Designing a minibinder against a DinB family protein

The target is a DinB family protein from Bacillales: MNTNQAFREEVLEAVSDLSYEELNQKISDDKWTIMQVLEHLYLMEEMIVARVWHQLQNGEDKPAEKKPFHLTTDRSRKVPAPPQVTPSEEKRTLEEMKMKLAASRTKLEDVTKRVETEELQKKSFPHPIFGDMDLAQWIEFIGYHEKRHLLQIEELKAEMN

The starting minibinder is: MELTNKDWDRMYEKFMEFIPTLPEGDPKNEEKLKKYVATLSDKEKVIFYFYLELYNMFYKIFN

Structure prediction before any mutation:
């Protein structure tokens, strides 16, 4: 949870001084707004946490070796997502989005408060690159996914001028 | 939307079968992706794009 907290704080700091207009500005048709990036972080955290709970309740024991998911890659090209995981076109205030991000983070924190790391390590589900990752690894991975999208936010900020 | 382990397992298999048909740098990849996604249900699209996001995050590390 330490890296998850640190990376979330970096994301929130990066957007803290942006106006409503800047947060919701569509720079080009092929890029998300900064608000849409934030909503994507919320949606991915919600989906990973829901899958973690599902595997705790219904998954077979399947421990996995530690994977190097902390490695980063350069951003290249974005592909479209379906509406279920694509951020909406709805414009939001930063306060509204921060409430959604806090709610999804509370759900993540409930996992680590209620379930010991050793129990999380007994179950897994596959990552398309690394194969099986245990539930503790998936929880840590959420932070690295947010860190990658922080780079995207910084690119968008640089383009606004 | 309620996603079961069966939904996840089926879509993991489908994703891993499909993704090699999109070699890096192929200009047809966007059209192939669009056509493939059009065959998916709403549930399948959610899982597919979850895996695609994860795959694109690390693609250059392995290719």
């Amino acid at each position: 949870m330490n890296t998850n907290q640190a990376f979330r704080e970096e994301v929130l700091e990066a957007v803290s001084d942006l106006s409503y207009e800047e947060l919701n500005q569509k720079i080009s048709d092929d890029k998300w707004t900064i608000m849409q990036v934030l909503e994507h972080l919320y949606l991915m955290e919600e989906m990973i946490v829901a899958r973690v709970w599902h595997q705790l309740q219904n998954g077979e024991d399947k421990p996995a070796e530690k994977k190097p998911f902390h490695l980063t890659t350069d951003r290249s090209r974005k592909v479209p997502a379906p509406p279920q995981v694509t951020p909406s076109e709805e414009k939001r205030t930063l306060e509204e989005m921060k409430m959604k991000l806090a709610a999804s983070r509370t759900k993540l924190e409930d996992v680590t408060k209620r379930v010991e790391t050793e129990e999380l390590q007994k179950k897994s589900f596959p990552h398309p690159i690394f194969g099986d990752m245990d539930l503790a690894q998936w929880i840590e991975f959420i932070g690295y996914h947010e860190k990658r999208h922080l780079l995207q936010i910084e690119e968008l900020k640089a383009e606004m001028n | 939307m309620e996603l079961t382990n069966k939904d996840w397992d089926r879509m993991y298999e489908k994703f891993m079968e499909f993704i090699p048909t999109l070699p890096e740098g192929d200009p047809k990849n966007e059209e192939k992706l669009k056509k493939y996604v059009a065959t998916l249900s709403d549930k399948e699209k959610v899982i597919f794009y979850f895996y695609l996001e994860l795959y694109n995050m690390f693609y250059k590390i392995f290719n």

All structures and outcomes here are computed, not measured by experiment.

If the binder had tyrosine in place of Phe50, would binding suffer? Yes, it is predicted to, so the parent sequence, our best design so far, stays. The ring still meets the target's Met44, Met47 and Ile48 but loses Trp138. A hydroxyl probably suits this greasy patch poorly.

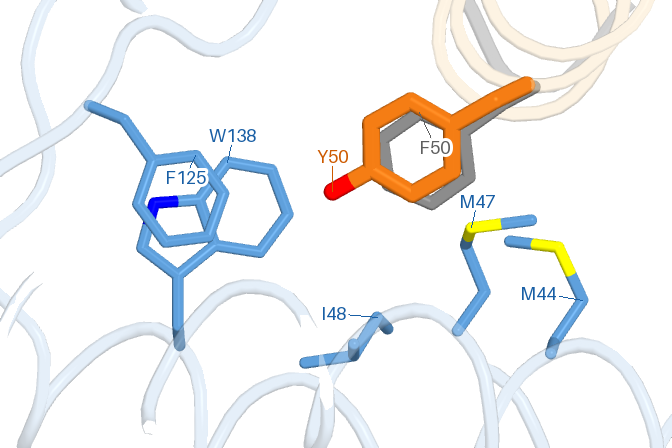
Tyrosine (orange) in place of Phe50 (gray), with target Met44, Met47, Ile48 and Trp138 (blue). Throughout, dashed lines are the polar contacts of just the one model drawn; some don't hold up in repeat predictions, and the text doesn't count them.

What do tyrosine in place of Phe15 and leucine in place of Phe58 do to binding? They weaken it in the model. Position 15 still touches target Pro128, while Leu58 keeps target Ile129 and Phe130 but gives up Phe69, His127 and Phe141. The missing ring is a plausible cause, though the edits come together.

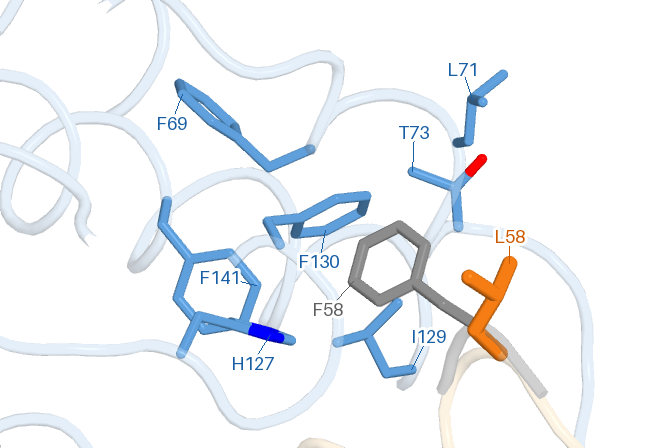
Leucine in place of Phe58, with target Phe69, His127, Ile129, Phe130 and Phe141.

Would one anticipate weaker binding with isoleucine in place of Met16 and histidine in place of Lys60? No, comparable binding is predicted, and neither edit is kept. Ile16 preserves the contact with target Pro128. His60 rests against target Arg75 and Ser76, where lysine only grazed Ser76, without evident benefit.

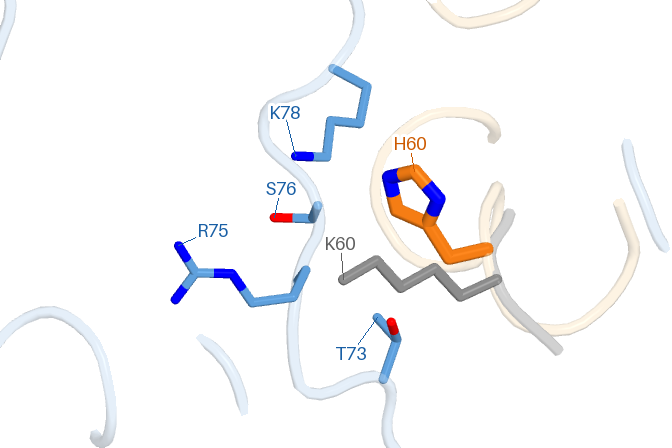
Histidine in place of Lys60, with target Arg75 and Ser76.

Could you work out whether glutamate in place of Met1 and lysine in place of Leu54 give the target a stronger partner? No, a far weaker one is predicted, and the mutant cannot be placed reliably on the target. Met1 only brushed target Gln84, whereas Leu54 nestled among target His127, Pro128, Trp138 and Phe141. Burying a charge there is the likelier problem.

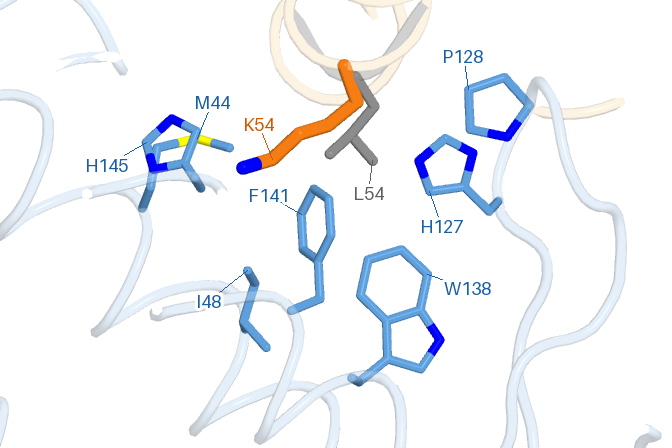
Lysine in place of Leu54, laid onto the parent's pose, with target His127, Pro128, Trp138 and Phe141.

In your opinion, do aspartate in place of Glu30 and histidine in place of Glu53 push affinity up or down? Neither, the prediction suggests, so the parent sequence stands. Position 30 makes no lasting contact either way. His53 retains glutamate's hydrogen bonds to target His40 and His145, though not His149, which may be enough.

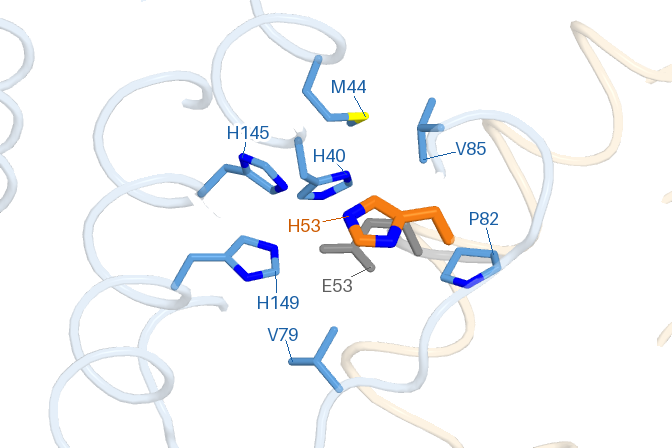
Histidine in place of Glu53, with target His40, His145 and His149.

If we put tyrosine in place of Phe58, would binding suffer? No, predicted binding improves, and this mutant becomes the parent sequence. The ring, on the binder's third helix, stays against target Phe69, His127, Ile129, Phe130 and Phe141, and gains a hydrogen bond to the Phe69 backbone. The hydroxyl seems to add an anchor without sacrificing packing.

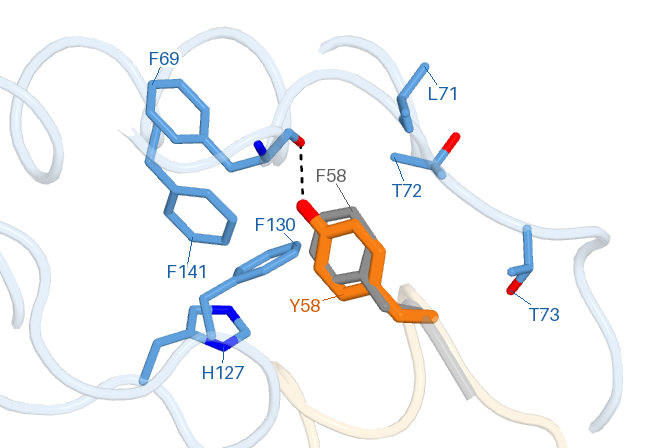
Tyrosine in place of Phe58, with target Phe69, His127, Phe130 and Phe141.

What do tyrosine in place of Leu52 and tyrosine in place of Met57 do to binding? They weaken it greatly in the model. Position 52 loses target Val79. Tyr57 trades a backbone hydrogen bond with target Thr73 for one to the Asp74 backbone and leaves Phe141 and His145. Either ring may be too bulky for its site.

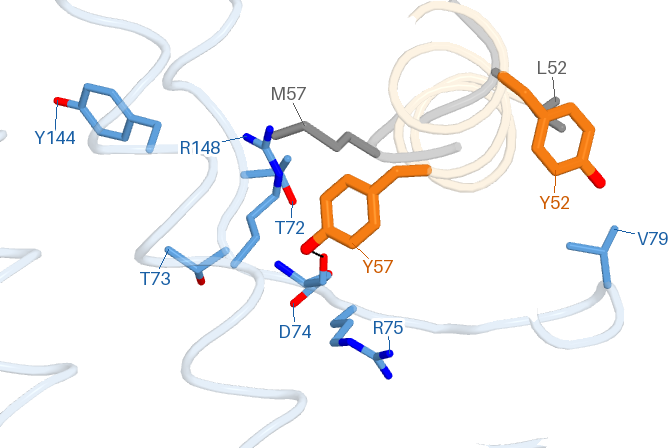
Tyrosines in place of Leu52 and Met57, with target Thr73, Asp74, Val79 and Arg148.

Would one expect the mutant with methionine in place of Val46 and tryptophan in place of Phe62 to bind less well? Yes, weaker binding is predicted. Met46 holds target Met47 but loses Gln84, and position 62, in the binder's tail, loses its backbone hydrogen bond to target Arg77. We cannot separate the two effects.

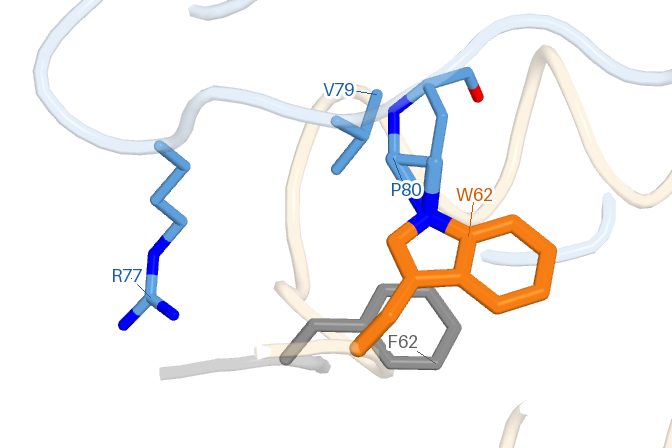
Tryptophan in place of Phe62, with target Arg77, Val79 and Pro80.

Can you tell whether tyrosine in place of Glu30 and leucine in place of Met57 make a stronger partner? No, the modelled partner is much weaker. Position 30 stays out of steady contact, but Leu57 abandons target Thr73, Phe141, His145 and Arg148. The binder shifts, and its Tyr58 loses the bond to target Phe69. Methionine's flexible, unbranched reach probably matters here.

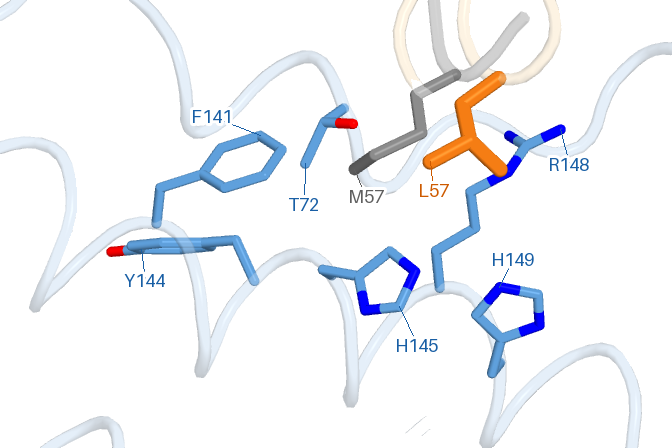
Leucine in place of Met57, with target Phe141, His145 and Arg148.

Which way would you say leucine in place of Tyr58 pushes affinity? Down, by prediction. Leucine touches target Thr72, Ile129 and Phe130 but loses Phe69, His127 and Phe141, along with the hydrogen bond. This echoes the earlier leucine mutant and suggests that these aromatic surroundings favor a ring.

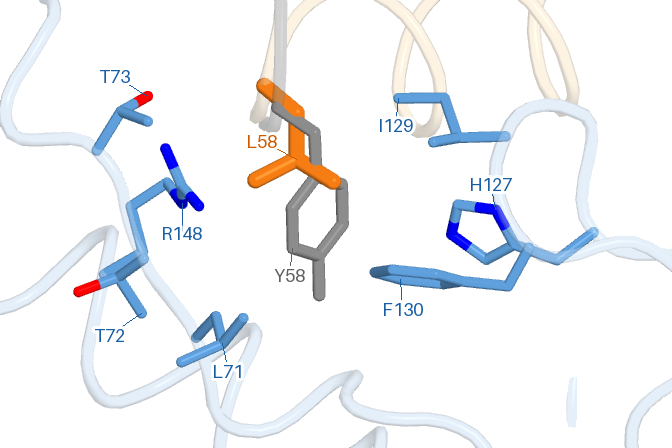
Leucine in place of Tyr58, with target Thr72, His127, Ile129 and Phe130.

With asparagine in place of Glu30 and glutamine in place of Phe50, would binding suffer? Yes, computed binding falls. Asn30 merely skims target Pro80, while Gln50 keeps target Met44 and Met47 but misses Ile48. A polar amide is probably a poor substitute among these hydrophobic side chains.

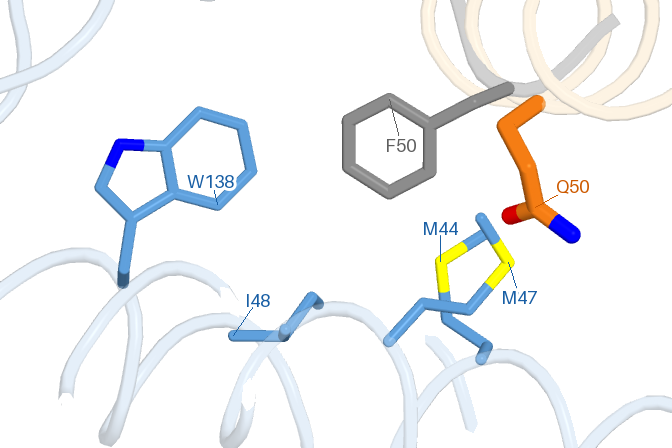
Glutamine in place of Phe50, with target Met44, Met47 and Ile48.

What do threonine in place of Val46 and tyrosine in place of Asn56 do to binding? Nothing notable is predicted, and neither is carried forward. Thr46 keeps target Met47 and Gln84, and Tyr56 adds target Arg77 to Val79. Meanwhile, binder Glu53 loses packing against target Met44 and His145, perhaps offsetting that gain.

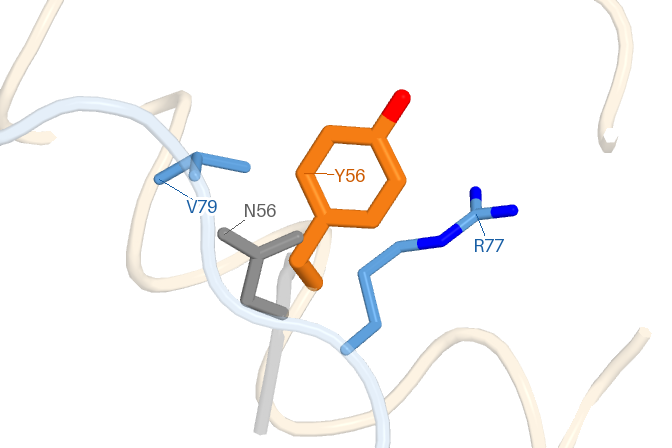
Tyrosine in place of Asn56, with target Arg77 and Val79.

Would one anticipate weaker binding from threonine in place of Val46 alone? No, comparable binding is expected, and the parent sequence stays. Threonine still meets target Met47, although here it loses Gln84. Its branched shape resembles valine's, which may explain the tolerance.

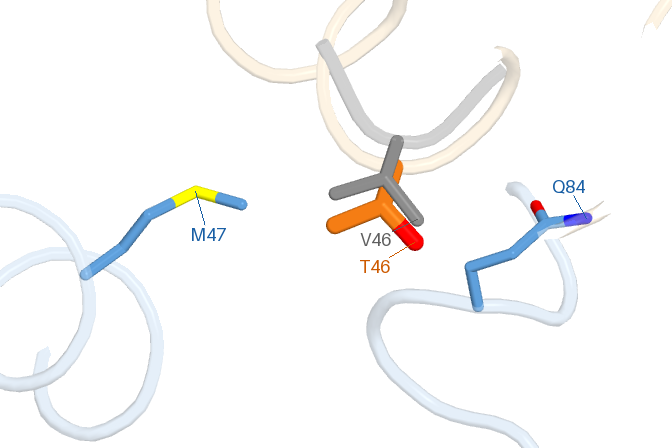
Threonine in place of Val46, with target Met47 and Gln84.

Could you check whether glutamate in place of Tyr55 gives the target a stronger partner? No, a weaker one is predicted. Tyrosine lay against target Pro128 and Ile129, which glutamate scarcely reaches. A shorter, charged side chain presumably covers this nonpolar loop poorly.

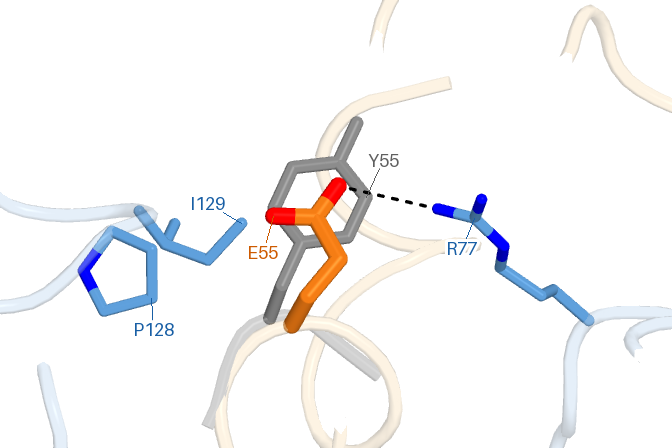
Glutamate in place of Tyr55, with target Pro128 and Ile129.

Do you think leucine in place of Phe50 moves affinity up or down? Sharply down, in the model. Leucine keeps target Met44 and Met47 but loses Ile48, and binder Val46, Tyr49 and Glu53 also shed contacts. Taken with tyrosine and glutamine, this suggests that the site needs both a ring's bulk and a wholly nonpolar side chain.

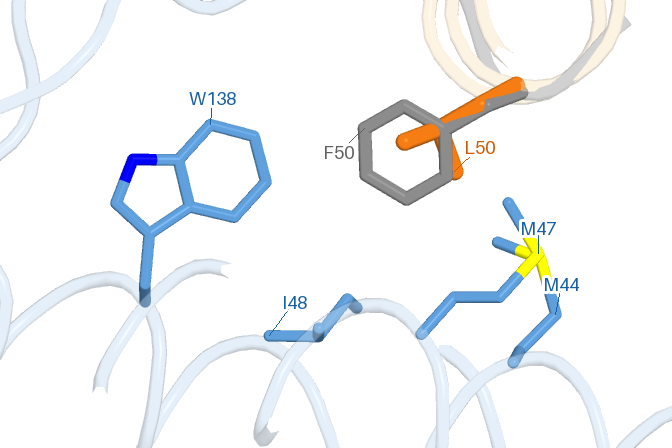
Leucine in place of Phe50, with target Met44, Met47 and Ile48.

If we put valine in place of Phe15 and tyrosine in place of Asn56, would binding suffer? Yes, and the predicted loss is large. Val15 falls short of target Pro128, and position 56 moves from target Val79 to Arg77. Since Tyr56 was tolerated in another pairing, suspicion falls on the lost ring at 15.

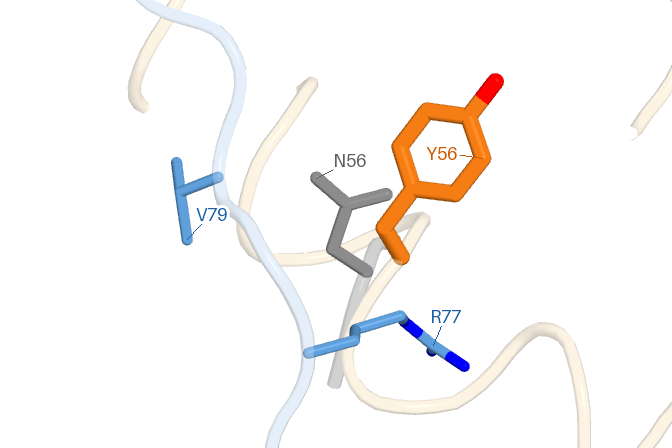
Tyrosine in place of Asn56, with target Arg77 and Val79.

What do phenylalanine in place of Trp8 and threonine in place of Asn56 do to binding? They strengthen it in the prediction, and both enter the parent sequence. Phe8, on the first helix, meets target Met47 and Arg51 as tryptophan did. Thr56 leaves target Val79 and just grazes Arg148. These contacts do not explain the gain, and neither edit can take sole credit.

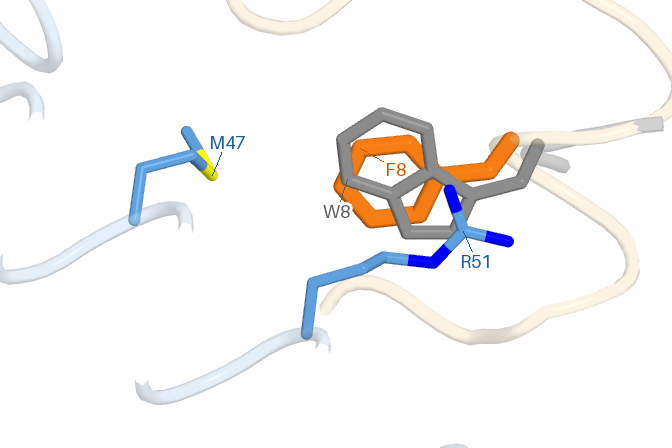
Phenylalanine in place of Trp8, with target Met47 and Arg51.

Would one expect phenylalanine in place of Tyr12 to weaken binding? No, comparable binding is predicted, so tyrosine stays. The ring keeps target Pro126 and adds His127 and Pro128, while binder Val46 loses target Gln84. The hydroxyl appears dispensable.

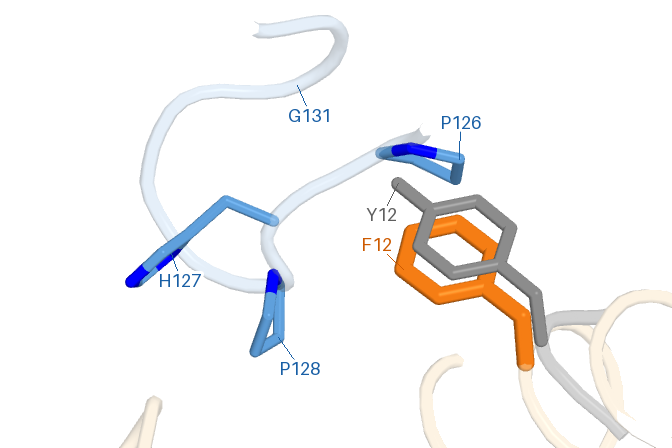
Phenylalanine in place of Tyr12, with target Pro126, His127 and Pro128.

The best design, predicted to bind far better than the start, has phenylalanine in place of Trp8, threonine in place of Asn56 and tyrosine in place of Phe58: MELTNKDFDRMYEKFMEFIPTLPEGDPKNEEKLKKYVATLSDKEKVIFYFYLELYTMYYKIFN

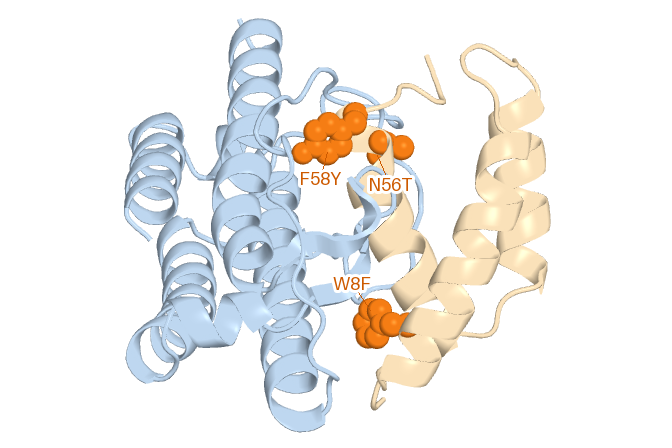
The final complex, with the target pale blue, the binder pale orange and the changed side chains as orange spheres.

So what does this target want? The predictions favor an interface carried by the binder's third helix. They favor phenylalanine at 50 against target Met44, Met47 and Ile48, and tyrosine at 58, which joins aromatic packing to a hydrogen bond with the target's Phe69 backbone. Tyr55 covers target Pro128 and Ile129. Paired edits suggest, less firmly, a nonpolar leucine at 54, a flexible methionine at 57, and a hydrogen-bonding partner for the target's histidines at 53.

From the first helix, the predictions favor rings at 8 and 15, with Phe8 accompanied by Thr56. Position 12 accepts tyrosine or phenylalanine, and 46 valine or threonine. They disfavor shrinking the rings at 50 and 58, and probably 15, or bringing polarity to 50 or charge to 54 and 55.